# Fitting a nanobody to excinuclease ABC subunit C

How can a binder cover aromatic side chains while also satisfying the polar and charged groups between them? That is the problem at this site on bacterial excinuclease ABC subunit C, where tryptophan, tyrosines and phenylalanine share a surface with glutamine, arginine and several aspartates.

Target: MKNVHQYYVYILASKIRGTLYIGMTNDLQRRVYEHKMGITKGFTSKYGVNKLIYFETFKDVNEAIEREKRLKKWNRAWKIELFEKNNPSWQDLAKDWYDDILTD

Starting nanobody: EVQLVESGGGLVQAGGSLRLSCAASGFTIGNHLATWYRQAPGKEREWVAAIFADGVTYYADSVKGRFTISRDNSKNTVYLQMNSLKPEDTAVYYCNVPTLTPSGSTETYWGQGTQVTVSS

Modelled complex:
Amino acid sequence: MKNVHQYYVYILASKIRGTLYIGMTNDLQRRVYEHKMGITKGFTSKYGVNKLIYFETFKDVNEAIEREKRLKKWNRAWKIELFEKNNPSWQDLAKDWYDDILTD
Amino acid sequence: EVQLVESGGGLVQAGGSLRLSCAASGFTIGNHLATWYRQAPGKEREWVAAIFADGVTYYADSVKGRFTISRDNSKNTVYLQMNSLKPEDTAVYYCNVPTLTPSGSTETYWGQGTQVTVSS
């Protein structure tokens, strides 16, 4: 039986070297879809911050909450250093998840 | 080791029904977004329906009200119930699952496809 709950702390960008947003969710693929569709009213929809450039996975919700809080307090340079280690070109990790589901 | 196997395609008359299955092995399909795509000869691949891990579903306008995507986690299988089939639904149907790894990466899996032919 694989009834595993997963939690995600993630970073969105508007574009390469653009605006960053940090969030937490229990369903990353649905949450990123919502950001890309502009369903989530607020900062990310206002500034087009919808490209998934980084995520971390947790089994414990409290660890995810603490990680999110810590990352939000980091300065921009530290956030960039974190994700550029494995994603130096700021590629959208979700670029092929939705193909034609998203309409521009 | 990871495998997606589609089944349930076939020849059916217009107005008929088919149920497609996408059976996963080597990972838990219910933890991930699952999407049905289709591709007719000479046409670009188009998405059909999607189901998220939390059960939320979306449909292309061309199939709304006729097709239903669903999942049975006990069988590790995603389904596409296709009703009121039209000749324009004729295509190879593919199951697609973009997965999230614990290491912070993503890998996308595709099935082999199953042919659906709707005769007029």

All structures and effects are computed rather than measured, with each outcome reflecting how a predicted interface scores. Numbering runs sequentially along each chain, not by an antibody scheme. Every swap is in the binder, and each variant is built on and compared with the reference, the best design so far.

## 1. F52→P

In CDR2, F52 lies against target Q29, R30, Y33 and Y98. With proline there, the variant scores far below the reference. No reliable pose emerges, probably because proline removes a broad aromatic surface and constrains the backbone.

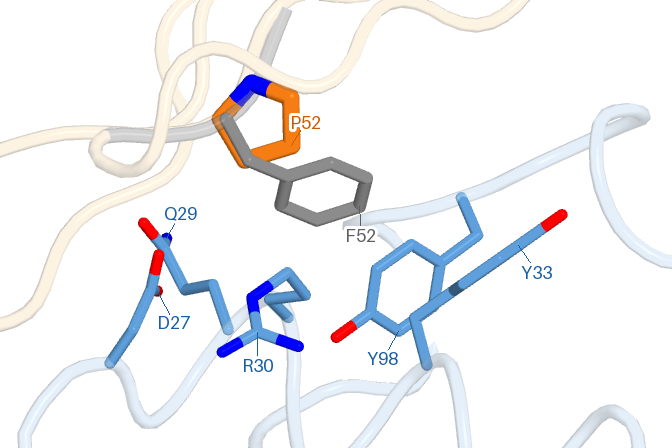
F52→P on the earlier pose near target Q29, R30 and Y33, with the old side chain gray, the new orange and target residues blue. Each close-up shows one of several predicted models, with close polar atoms joined by dashes; the description keeps to bonds found in a majority of the models.

## 2. T28→Y, L100→M

T28 in CDR1 touches target K2, while L100 in CDR3 sits among target Y8, L28, Q29, F55 and W97. The pair is predicted to be helpful and enters the reference. Y28 reaches target M1, K2 and N3, hydrogen bonding to N3, and M100 keeps leucine's partners. Either tyrosine's reach or methionine's flexibility could explain the gain.

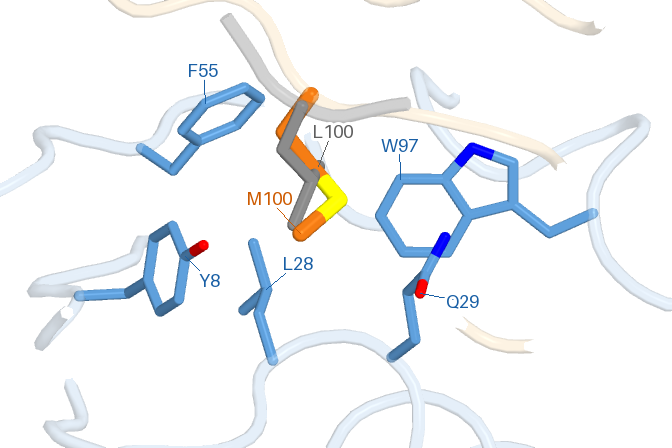
L100→M among target Y8, L28, Q29, F55 and W97.

## 3. N31→L

N31 in CDR1 hydrogen bonds to the backbone of target V4. Leucine scores level with the reference and is not kept. It contacts target V4 and Q6, so packing may compensate for the lost bond.

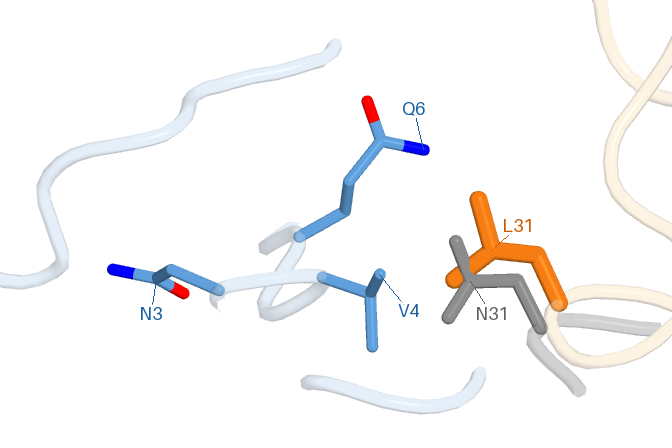
N31→L beside target N3, V4 and Q6.

## 4. Y28→E, F52→H, M100→Y

Y28 meets the target's N-terminus, F52 the helix bearing target R30, and M100 the hydrophobic patch around target F55. By the score, this variant is far inferior. It cannot be placed reliably. Added polarity at 28 and 52, or crowding at 100, may be responsible.

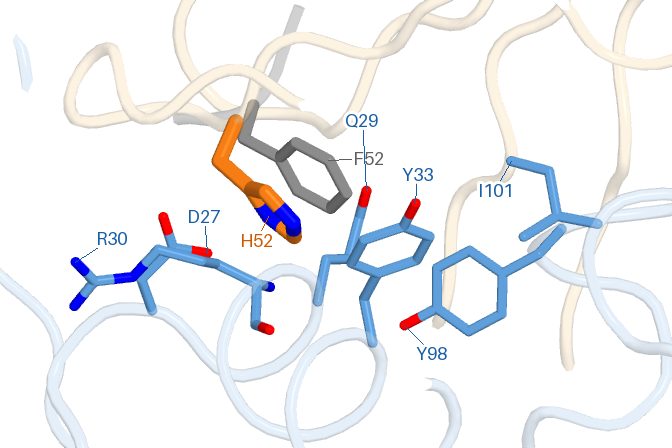
F52→H near target Q29, R30, Y33 and Y98.

## 5. V56→G

V56 in CDR2 rests against target R30. The glycine variant scores above the reference and replaces it. G56 only grazes R30, which suggests that removing the branched side chain gives the arginine or the binder loop room to settle.

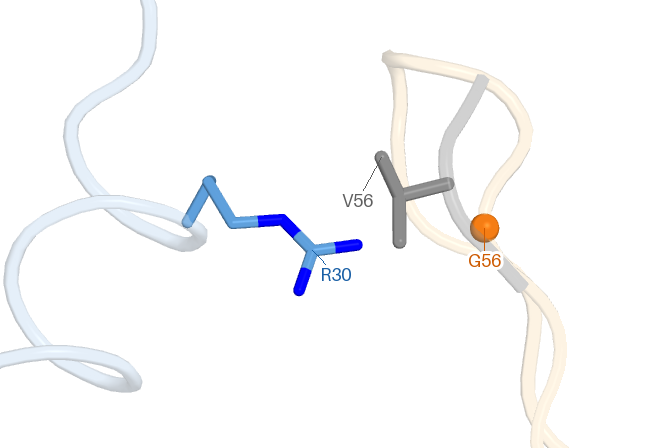
V56→G beside target R30.

## 6. G30→S

G30 in CDR1 has no consistent partner on the target. Serine is predicted to be harmful. It hydrogen bonds to target N3, while binder Y28 shifts from target N3 to V4. The new bond may not repay the loss of glycine's backbone freedom.

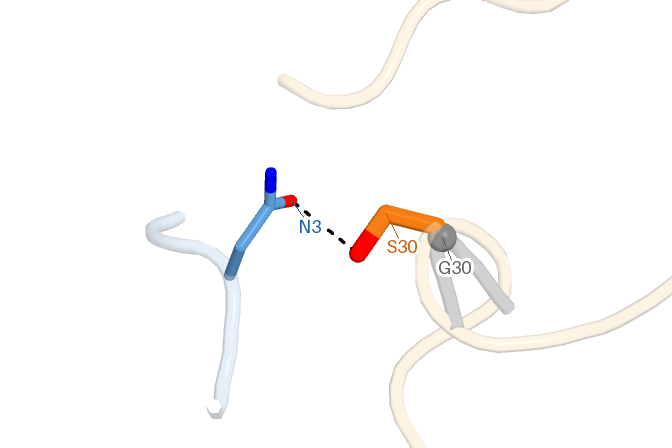
G30→S beside target N3.

## 7. G30→S, D54→T, S105→R

G30 lacks a steady contact, and S105 in CDR3 skims target F55. D54 in CDR2 forms a salt bridge with target R30 but lies near the like-charged target D27. The combination is harmless by the score, and the reference stays.

T54 trades the salt bridge for hydrogen bonds to target D27, while S30 and R105 make only marginal contact. Since G30→S alone is harmful, the other swaps seem to offset it, perhaps by easing charge repulsion.

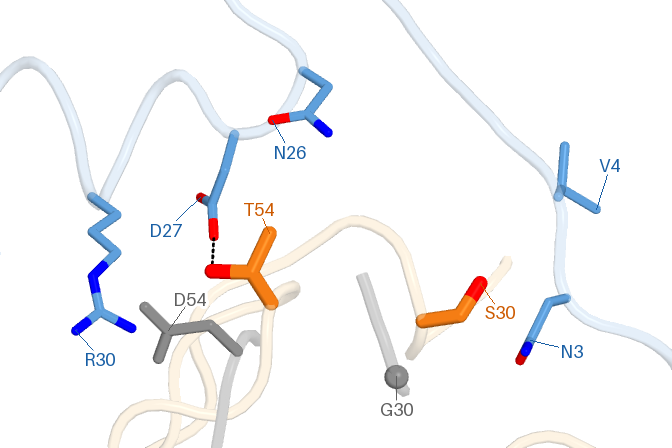
D54→T and G30→S with target N3, V4, D27 and R30.

## 8. L33→P, A53→F, G104→S

L33 in CDR1 contacts target Q29 and Y98, and its backbone hydrogen bonds to Q29. A53 brushes target D27, and G104 brushes target F55 and L93. The variant scores far below the reference and has no dependable pose. Proline, which lacks an amide hydrogen, may disrupt the backbone bond, though the other swaps could also contribute.

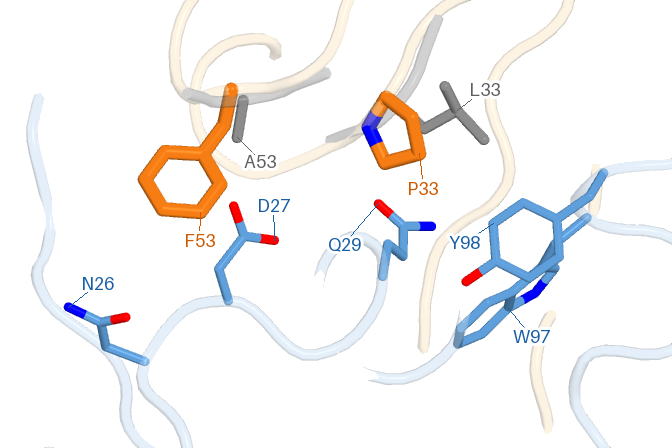
L33→P and A53→F on the earlier pose, near target D27, Q29 and Y98.

## 9. P98→M

P98 in CDR3 leans on target W97 and makes a backbone hydrogen bond to target Q29. Methionine is predicted to be very harmful. It still touches W97, but binder positions 98 and 33 both lose their backbone bonds to Q29. Proline's rigidity probably holds the loops in place around this glutamine.

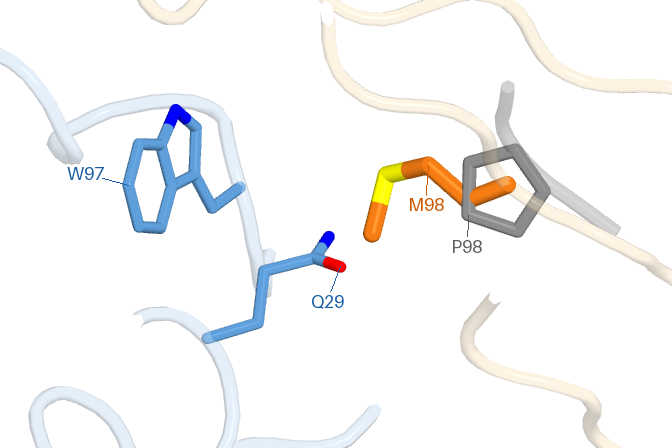
P98→M near target Q29 and W97, with the old binder laid onto the new pose.

## 10. H32→K, G104→R, T106→I

H32 in CDR1 grazes target Q29. In CDR3, G104 skims target F55 and L93, while T106 contacts both and target W97. The result is far inferior by the score. With no trustworthy pose, contacts cannot identify the cause.

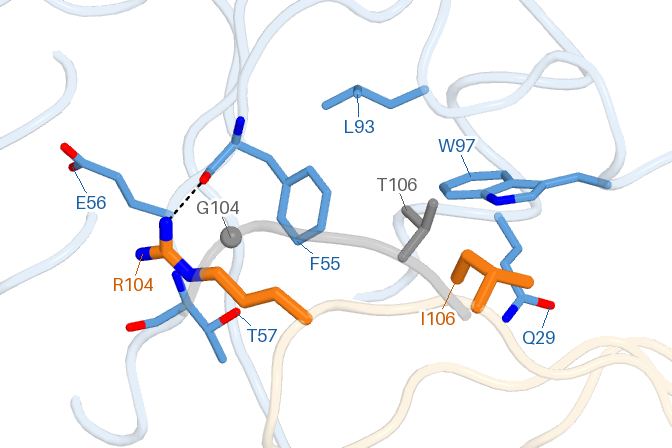
T106→I and G104→R near target F55, L93 and W97.

## 11. G104→N

G104 lies at the fringe of target F55 and L93. Asparagine scores below the reference. It gains contact with target Y54 and a hydrogen bond to the F55 backbone, but binder T106 loses F55. A side chain here may push CDR3 out of its preferred shape.

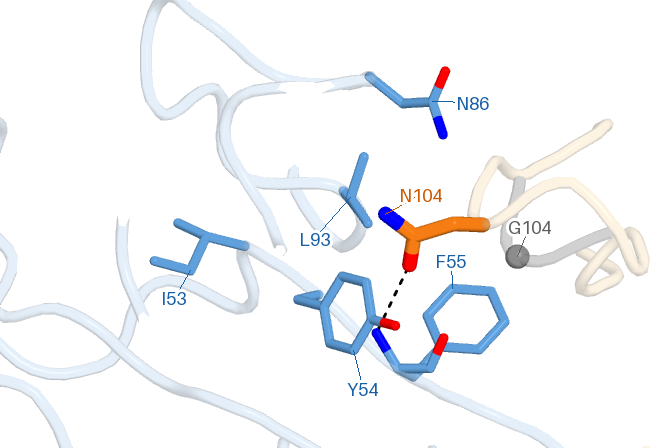
G104→N beside target Y54, F55 and L93.

## 12. Y28→R, H32→N

Y28 lies along target K2 and N3, and H32 lightly meets target Q29. Together the swaps are predicted to do substantial harm. R28 finds no stable partner, N32 remains marginal, and binder N31 loses its bond to target V4. Losing the ring and placing a positive charge near K2 are plausible causes, but neither swap is isolated.

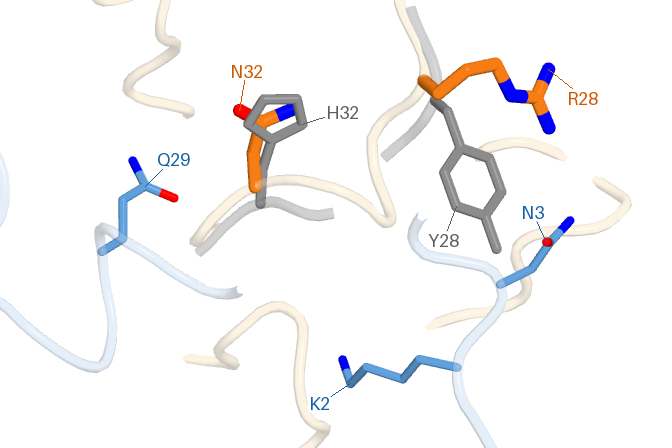
Y28→R and H32→N with target K2, N3 and Q29.

## 13. Y28→F, Y58→H, T106→D

Y28 contacts target K2 and N3. Y58 in CDR2 touches target Y33 and hydrogen bonds to target R30, while T106 meets target F55, L93 and W97. This variant scores far below the reference.

F28 touches target M1 and N3, H58 retains only target Y33, and binder M100 loses target F55. D106 sits near target D96, making repulsion a likely contributor.

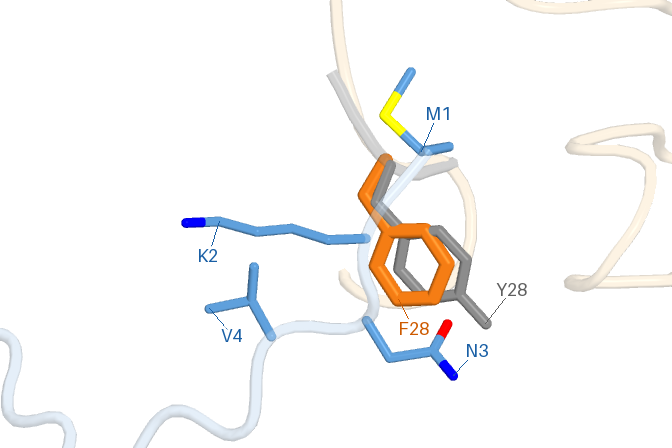
Y28→F beside target M1, K2, N3 and V4.

## 14. L33→I, F52→W

Both residues contact target Q29 and Y98, and F52 also covers target R30 and Y33. The score rates the variant far inferior, and its placement is uncertain. Both swaps preserve hydrophobic character, so shape is the likelier problem: isoleucine branches closer to the backbone, and tryptophan needs more room.

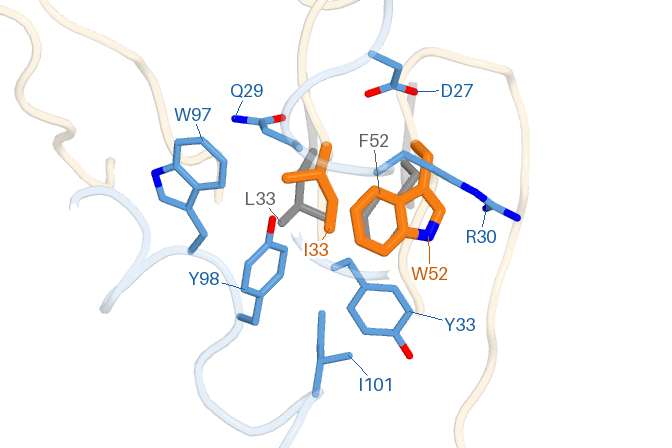
F52→W and L33→I near target Q29, R30, Y33 and Y98.

## 15. H32→F, Y58→L, S105→R

H32 skims target Q29 and S105 skims target F55, while Y58 bonds to target R30 and rests on target Y33. The variant is superior by the score and becomes the reference.

L58 keeps the Y33 contact without the hydrogen bond, and F32 and R105 stay peripheral. Among other shifts, binder A53 gains a backbone bond to target D27, while binder F52 loses target Y98. These mixed changes do not clearly explain the gain or single out a swap.

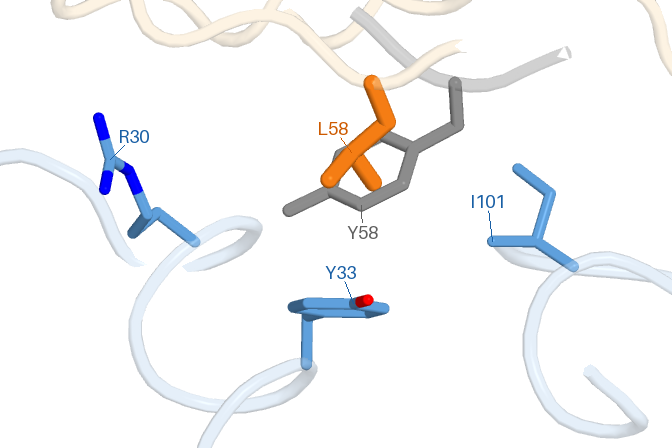
Y58→L near target R30, Y33 and I101.

## 16. D54→H, P98→I, T106→L

D54 makes a salt bridge with target R30 and a backbone bond to target D27. P98 engages target Q29 and W97, and T106 hydrogen bonds to W97. The variant scores far below the reference and yields no credible pose. Losing proline may matter, as in variant 9, but the other swaps could share the blame.

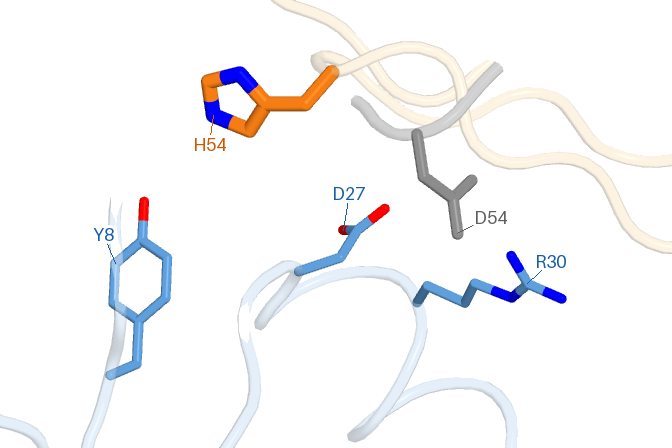
D54→H near target Y8, D27 and R30.

## The resulting design

Variant 15 is the best overall and scores far above the start. It carries T28→Y, H32→F, V56→G, Y58→L, L100→M and S105→R.

Final nanobody: EVQLVESGGGLVQAGGSLRLSCAASGFYIGNFLATWYRQAPGKEREWVAAIFADGGTLYADSVKGRFTISRDNSKNTVYLQMNSLKPEDTAVYYCNVPTMTPSGRTETYWGQGTQVTVSS

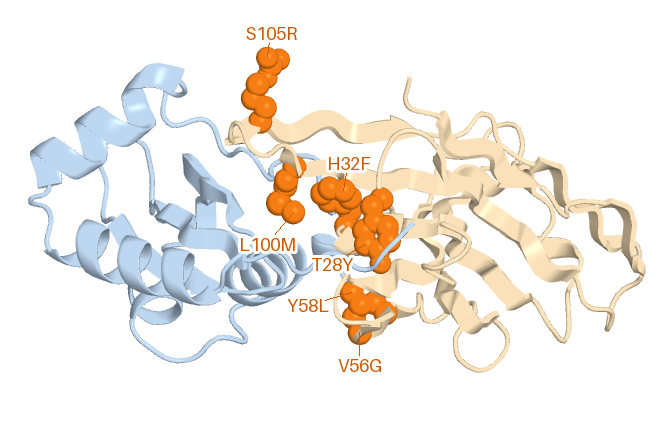
The final complex, with the target pale blue, the binder pale orange and side chains that differ from the start as orange spheres.

## What this target wants

The predictions favor a binder organized around target Q29, with backbone hydrogen bonds from L33 and a rigid P98, and the F52 ring spread across target Q29, R30 and Y33. They also favor a flexible, nonpolar M100 in the aromatic patch and Y28 at the target's N-terminus, although these two are supported only as a pair.

Around this core, the predictions prefer glycine at binder positions 30, 56 and 104, and accept leucine at 58. In the final model, D54 pairs with target R30, T106 bonds to target W97, and framework Y37 and W47 meet the target's acidic tail.

The clearest changes to avoid are F52→P and P98→M. Combined swaps also suggest caution with other replacements at 33 and 52, charge at 28, and an acid at 106. An extra hydrogen bond is no assurance of better predicted binding, especially when it costs a loop its glycine.